# Nanobody design against a bacterial ParE-like toxin domain-containing protein

Target sequence: MKSETTEKFRLLFAAAPKDCQIRIRGAYRLWKKNPLHPSLRFKKVHPCLPIYSARVDLDWRAVGILEESTLIWFWVGPHQQYEALLKLLLNR

Starting nanobody, numbered sequentially along the chain: EVQLVESGGGLVRAGGSLRLSCAASLRRGLRLLYLAGWFRQDPGKEREFVAAIKWSDDSTSYPDSVKGRFTISKDNARNAVYLQMNNLKPEDTAVYYCAVRNLADIRRGEYDYWGQGTQVTVSS

Backbone model:
């Protein structure tokens, strides 16, 4: 599975604490090798749109949208902000 | 990261119609995360919201000043957004801007990318 990042994702990554940046890179390397690895909990998180999340660590999540065979990572951050993001994307 | 180019502006008599187009360079997958909008600005005034459409479900929004006269739409195949302006009035004279807002951005009301604008002039 191919992947890309958005400018917004890269800004969020750069703003993350350094230890989180290390764990995000580690989660990405694991995802590239095996996106089905159990620790990633890689799953679709929107009922209609092809939006997926992966677990970076206990608190942090990354979110992407699938275009054909390319996952485009557009967000990364801590769990509370992740829950707010999901509410926003589900917009009910 | 996103380029927006407006077209379709011009001179029209009061009561006439124009159709504005906005060509967007959004990737097909990413545009589902965006709200597209039209704004207008007279010289010396603040930009005024005119119309918005959510790319994912086609929901639309308009202020009272244009409701019933203006219609926003999109064409997924052409990656374009349109503004149909009917029953134009001299007070509709302005530079019209296309803009997009990332709905995945928690910050409220901020449009991320803007076009260069297209002039609409309505003569009496």
């Amino acid at each position: 599975m191919k992947s890309e990042t958005t400018e917004k994702f890269r800004l969020l990554f750069a703003a993350a604490p350094k230890d989180c940046q290390i764990r995000i890179r580690g989660a990405y390397r694991l995802w590239k090798k095996n996106p089905l690895h159990p620790s990633l909990r890689f799953k679709k998180v929107h009922p209609c749109l092809p939006i997926y999340s992966a677990r970076v660590d206990l608190d942090w999540r990354a979110v992407g949208i699938l275009e054909e065979s390319t996952l485009i990572w557009f967000w990364v951050g801590p769990h509370q902000q992740y829950e707010a993001l999901l509410k926003l994307l589900l917009n009910r | 990261e996103v380029q927006l180019v407006e077209s379709g502006g011009g001179l029209v008599r009061a009561g006439g119609s124009l159709r504005l187009s906005c060509a967007a360079s959004l990737r097909r997958g990413l545009r589902l995360l965006y709200l597209a909008g039209w704004f207008r600005q007279d010289p010396g005034k603040e930009r005024e919201f005119v119309a918005a459409i959510k790319w994912s479900d086609d929901s639309t929004s308009y202020p009272d000043s244009v409701k019933g006269r203006f219609t926003i739409s999109k064409d997924n195949a052409r990656n374009a957004v349109y503004l149909q302006m009917n029953n134009l009035k001299p007070e509709d004279t302005a530079v019209y801007y296309c803009a997009v807002r990332n709905l995945a951005d928690i910050r409220r009301g901020e449009y991320d990318y803007w076009g260069q604008g297209t002039q609409v002039t309505v003569s009496s």

All structures and binding effects here are computed estimates that would need confirming by experiment.

## CDR1 and CDR3 around target Glu67 and Lys8

With R27N, G29L and R107W in place, the target was predicted to be engaged far worse than by the starting design. Binder Arg27 had formed salt bridges with target Glu4 and Glu67 and rested on Ile72, Gly29 had hydrogen-bonded through its backbone to Glu67, and Arg107 had sat near the like-charged Lys8. Asparagine cannot form salt bridges, but the variant had no reliable pose from which to apportion the loss.

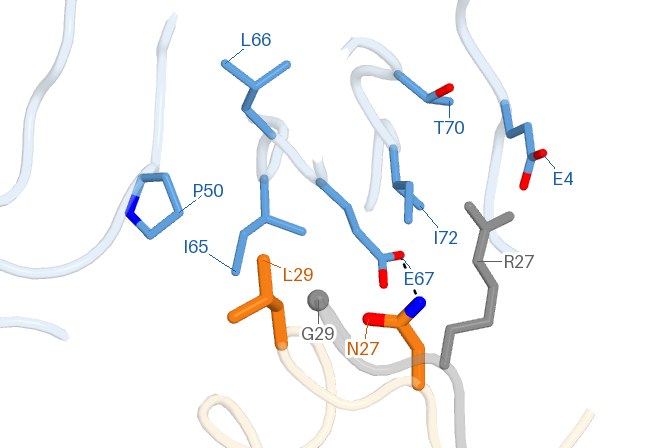
R27N and G29L near target Glu4, Glu67 and Ile72, with old side chains gray, new ones orange and target residues blue. Dashes in these pictures mark polar contacts in a single prediction; only those that persist from model to model count as bonds in the text.

I106S, in CDR3, was predicted to be binding-neutral. Isoleucine had only brushed target Gln81 and Leu88, and serine still brushed Leu88, so there was probably little packing to lose. The starting sequence remained the working design.

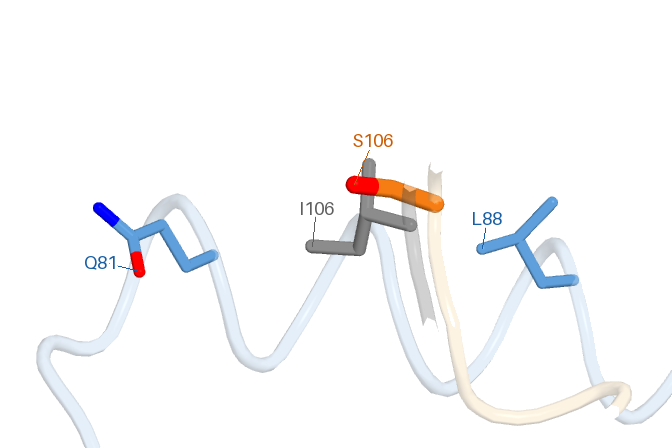
I106S beside target Gln81 and Leu88.

R27L and Y113R on the binder sent predicted binding down relative to the working design. Leu27 kept neither the salt bridges nor the Ile72 contact of the arginine, and Arg113 lost the tyrosine's faint touch on target Glu7. Removing a positive charge beside the glutamates was the likelier cost, though it was not tested alone.

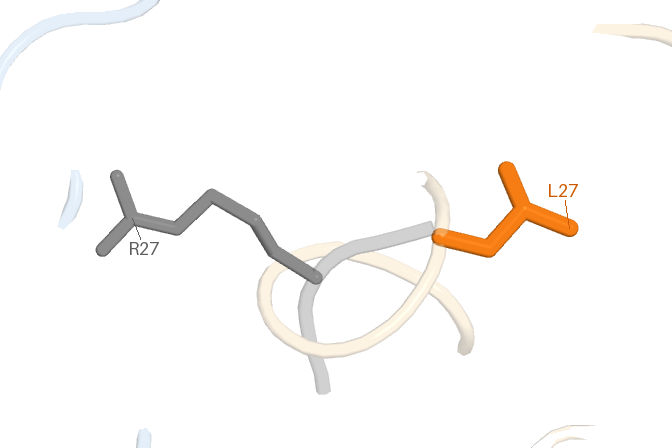
R27L, with the old binder laid onto the new pose and no target residue close enough to draw.

With K54Q, D105Y and R107W in place, modelled engagement was worse than for the working design. Binder Gln54 lay against target Arg92, where lysine had grazed Asn91, and Trp107 found no lasting partner. Tyr105 packed against target Lys8 and hydrogen-bonded to the Phe74 backbone, but gave up the aspartate's salt bridge to Lys8. The new contacts may have been worth less than that charge pair.

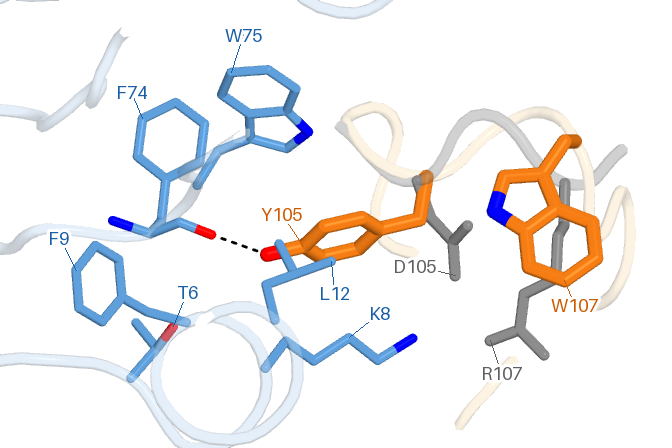
D105Y and R107W near target Lys8, Phe74 and Trp75.

G29M, S61T and R107D were together a predicted gain for binding and entered the working design. Met29 in CDR1 kept the backbone hydrogen bond to target Glu67 and added a flexible, nonpolar side chain against Pro50, Ile65 and Glu67. Asp107 only grazed target Gln81, but removed a positive charge from beside Lys8. Position 61 stayed clear of the target.

Elsewhere, binder Asp105 and Ile106 settled against target Lys8 and Leu88 respectively, while Leu32 left Ile65. Added packing and relieved repulsion were both plausible causes, and the round did not separate them.

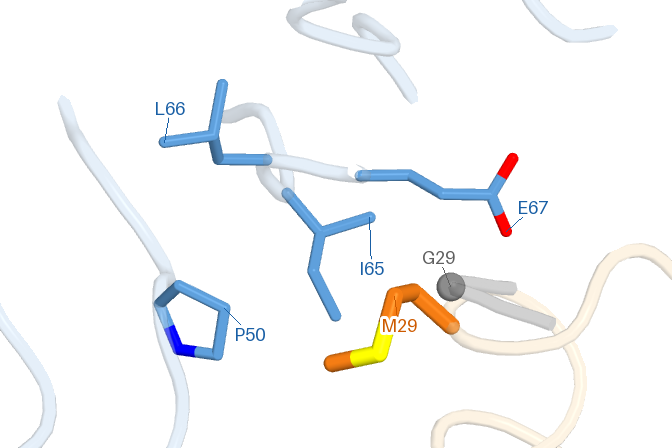
G29M among target Pro50, Ile65 and Glu67.

## The target's strand surface and neighbouring helices

R27S and L30H on the binder took predicted binding far below the working design, with no dependable pose. Arg27 had paired with target Glu4 and Glu67, and Leu30 had lain against Thr6 and Ile72. The changes removed a charge and put a polar ring on a largely nonpolar contact, and either could have mattered.

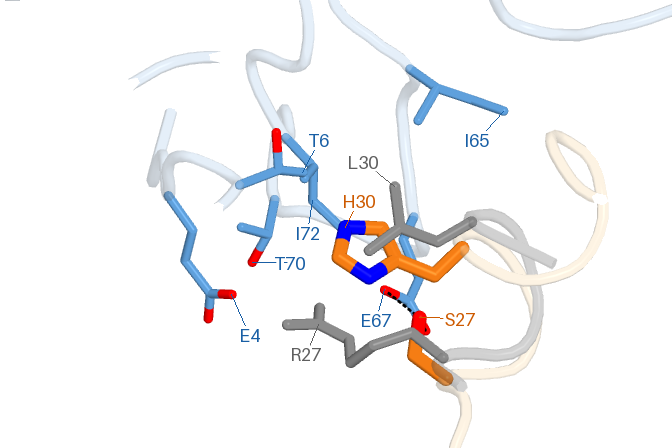
R27S and L30H near target Glu4, Thr6, Glu67 and Ile72.

With M29L and L33H in place, predicted engagement was far worse than for the working design, and the binder could not be placed with confidence. Met29 had covered target Pro50, Ile65 and Glu67, and Leu33 had covered Ile65 and Phe74. Branched leucine may fit less readily than methionine, and histidine is a polar partner for such hydrophobic strand residues.

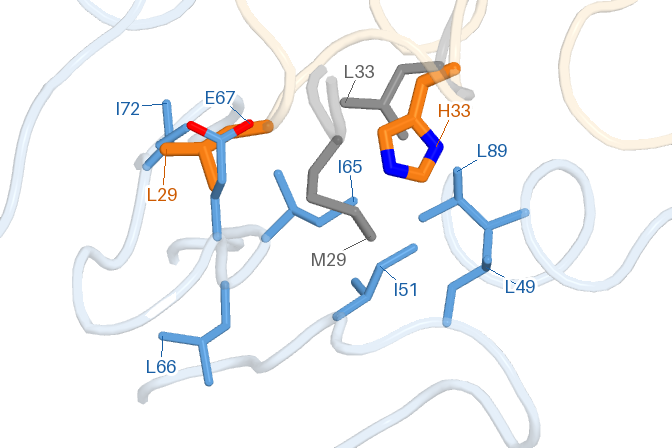
M29L and L33H near target Ile65, Glu67 and Ile72, with the variant laid onto the earlier design's pose.

L32I and L33A were a large predicted loss for binding, leaving the pose uncertain. Binder Leu32 had rested on target Leu49, next to Leu33 on Ile65 and Phe74. Both replacements were nonpolar, which suggested that size or shape mattered too: alanine has little reach, and isoleucine branches closer to the backbone.

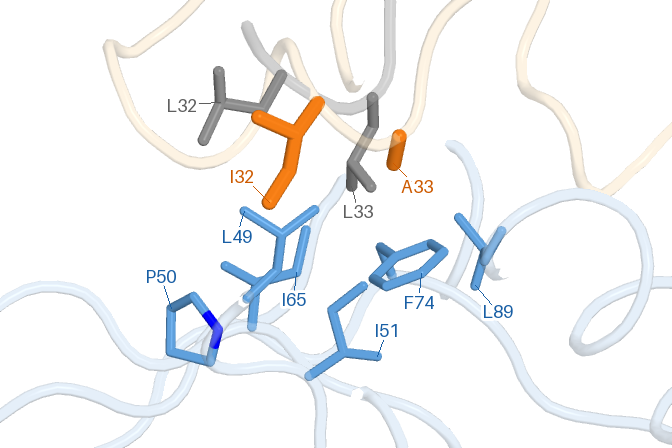
L32I and L33A near target Leu49, Ile65 and Phe74.

D105P on the binder lowered predicted binding relative to the working design. Aspartate had packed against target Lys8 and formed a salt bridge with it, whereas proline lay against Leu88. Binder Asp112 took up a salt bridge to Lys8, but Ile106 lost its packing on Gln81 and Leu88. This single change supported keeping Asp105, although proline's rigid backbone may have contributed alongside the missing charge.

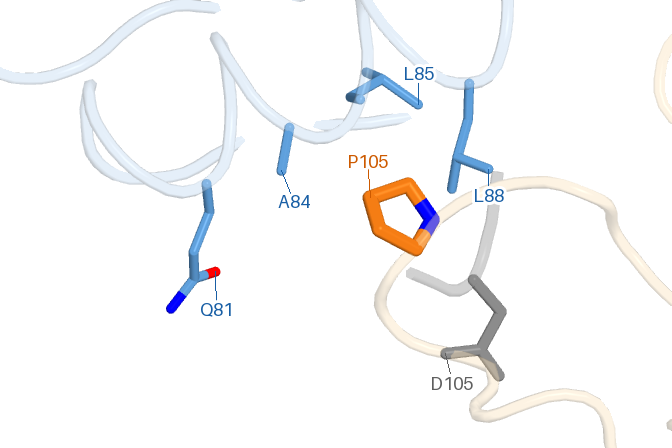
D105P near target Gln81, Leu85 and Leu88, with the old binder laid onto the new pose.

With L32A and L33Y in place, the target was predicted to be engaged far worse than by the working design, and no clear pose emerged. Alanine shortened the side chain that had met target Leu49, while tyrosine put a bulky ring where leucine had met Ile65 and Phe74. Shifting bulk from one position to its neighbour apparently could not substitute for the leucine pair.

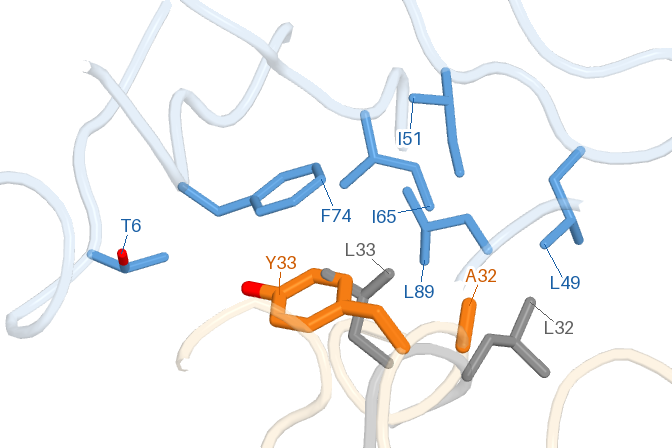
L32A and L33Y near target Leu49, Ile65 and Phe74.

## The target's C-terminal end and the adjoining hydrophobic face

R28L and K54P were a predicted loss for binding. Leu28 retained the arginine's hydrogen bond to target Glu67, which ran through the backbone. In CDR2, Lys54 had by now been hydrogen-bonding to target Asn91, and Pro54 made no stable contact. Proline has no hydrogen-bond donor, so position 54 was the more likely cause, though binder Asp105 also lost its packing against target Lys8.

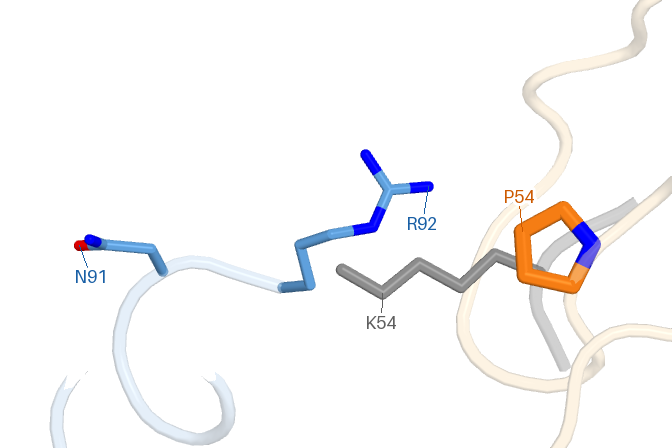
K54P beside target Asn91 and Arg92.

L30F and D105W on the binder brought predicted binding far down from the working design, without a trustworthy pose. Leu30 had fitted against target Thr6 and Ile72, and Asp105 had paired with Lys8. The aromatic rings may have crowded these sites, and tryptophan could not supply the negative charge.

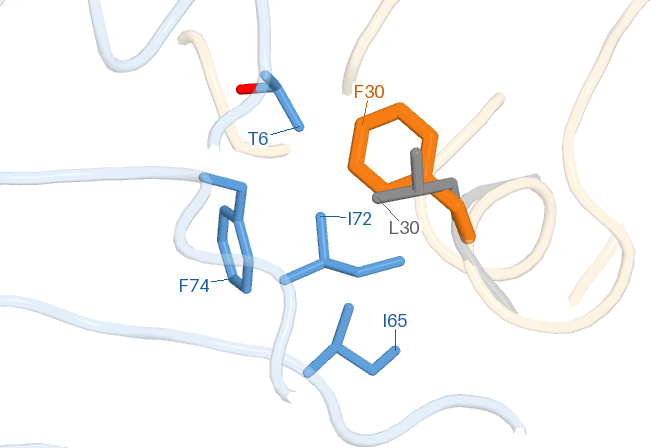
L30F near target Thr6, Ile72 and Phe74.

With L32M, L103Q and I106N in place, modelled engagement was far worse than for the working design, and the pose was unresolved. Binder Leu32 had touched target Leu49, Leu103 had skimmed Leu88, and Ile106 had come to pack against Gln81, Leu85 and Leu88. Polar amides may suit that helix face poorly, but the earlier tolerance of Ser106 argued against blaming polarity at 106 alone.

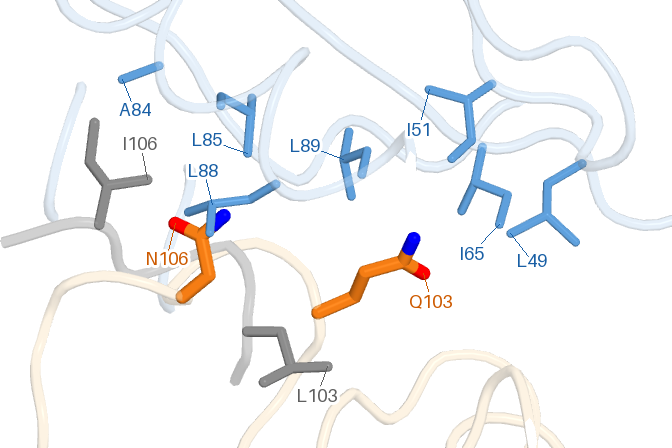
L103Q and I106N near target Ala84, Leu85 and Leu88, with the variant laid onto the earlier design's pose.

K54R was a predicted gain for binding and joined the working design. Lysine had hydrogen-bonded to target Asn91. Arginine packed against Asn91 and hydrogen-bonded to the backbone of Leu88 and Leu89, at the end of a helix. Helix ends expose carbonyl oxygens, which probably suited arginine's longer reach and broad, donor-rich tip. As the only change, it could take the credit.

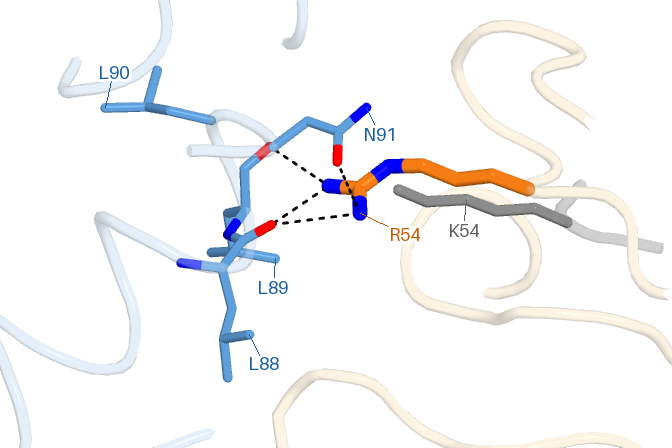
K54R beside target Leu88, Leu89 and Asn91.

L33W, S56G and I106Q on the binder left predicted binding far below the working design, with no convincing pose. Leu33 had sat on target Ile65 and Phe74, Ser56 had just reached Leu49, and Ile106 had lain along Gln81, Leu85 and Leu88. Tryptophan may have been too large for the strand contact, though a looser CDR2 or a polar residue against the helix could also have contributed.

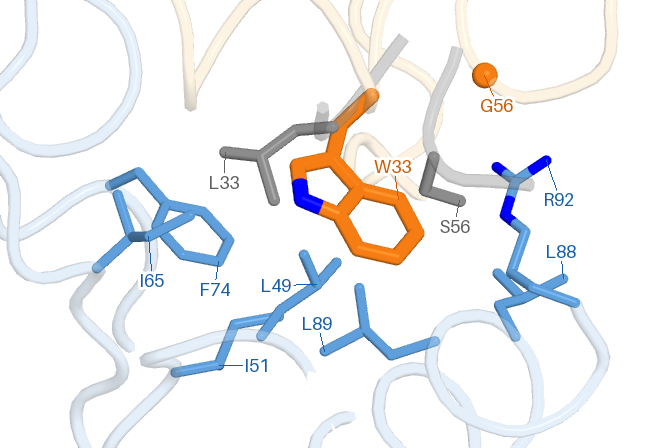
L33W and S56G near target Leu49, Ile65 and Phe74.

## CDR1 at the strands and CDR3 at the helix

With R28G and D112S in place, the target was predicted to be engaged better than by the working design, and both changes were kept. Binder residue 28 only grazed target Glu67 before and after, and residue 112 had no persistent contact in either form. Binder Ile106 gained packing against target Trp75, but Arg27 lost its salt bridges to Glu4 and Glu67, and Arg54 lost its bond to the Leu89 backbone. These contacts did not explain the gain.

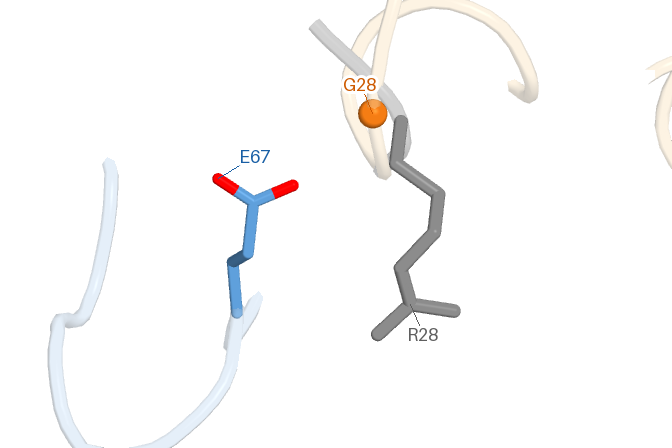
R28G beside target Glu67.

L30V and L33E were a large predicted loss for binding and gave no settled pose. Binder Leu30 had packed against target Thr6 and Ile72, and Leu33 against Phe74. Valine shortened one contact, while glutamate brought a charge to the other, where shedding its water would probably be costly.

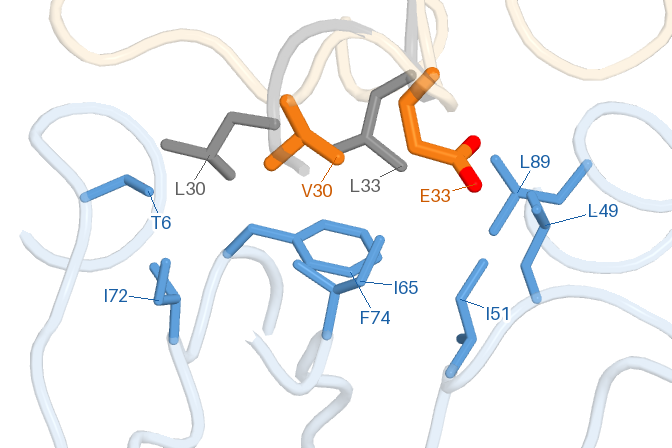
L30V and L33E near target Thr6, Ile72 and Phe74, with the variant laid onto the earlier design's pose.

I106V on the binder left predicted binding flat against the working design and was not carried forward. Isoleucine had contacted target Trp75, Gln81, Leu85 and Leu88, whereas valine packed against Ala84 and Leu85. The helix face seemed able to accept a smaller nonpolar side chain in a somewhat different position.

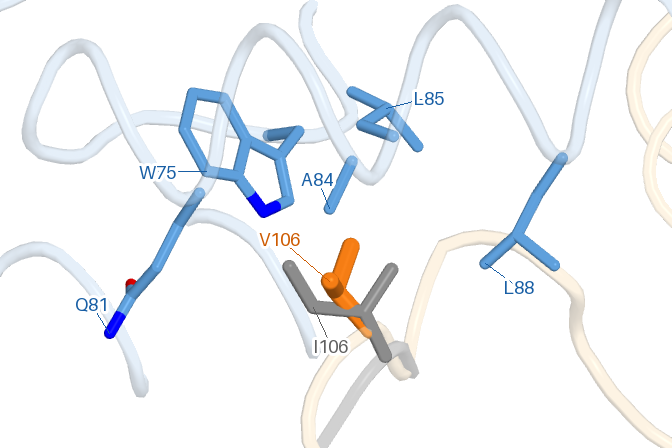
I106V among target Trp75, Gln81, Ala84, Leu85 and Leu88.

## What this target wants from a binder

The best design overall carried R28G, G29M, K54R, S61T, R107D and D112S. It had a confidently modelled interface and was predicted to bind far better than the start.

Final sequence: EVQLVESGGGLVRAGGSLRLSCAASLRGMLRLLYLAGWFRQDPGKEREFVAAIRWSDDSTTYPDSVKGRFTISKDNARNAVYLQMNNLKPEDTAVYYCAVRNLADIDRGEYSYWGQGTQVTVSS

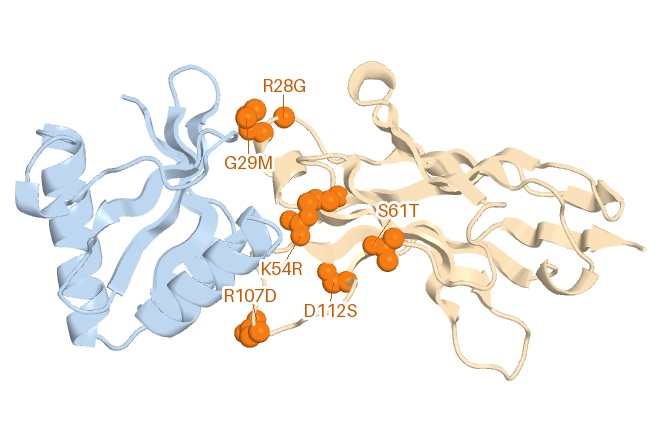
The final complex, with the target pale blue, the binder pale orange and side chains that differ from the start as orange spheres.

The predictions favored medium-sized, nonpolar side chains in CDR1: Met29 against target Pro50, Ile65 and Glu67, Leu30 against Thr6 and Ile72, Leu32 against Leu49, and Leu33 against Phe74, which binder Ala104 also contacted. Every variant that replaced one of these leucines fared far worse, although each carried more than one change.

In CDR3, they favored negative charge facing target Lys8, which formed salt bridges with both Asp105 and Asp107 in the final model. Position 106 was more forgiving: isoleucine packed well, but valine matched it, as did serine in the starting design. In CDR2, the predictions favored arginine at 54, hydrogen-bonding to the target's Leu88 backbone and to Asn91, which also bonded to binder Asp57 and Ser59.

The predictions weighed against shrinking, enlarging or adding polarity to the CDR1 leucines, giving up Asp105, or placing proline at 54. Replacing Arg27 also accompanied losses, but always alongside other changes, and the best design did without its salt bridges.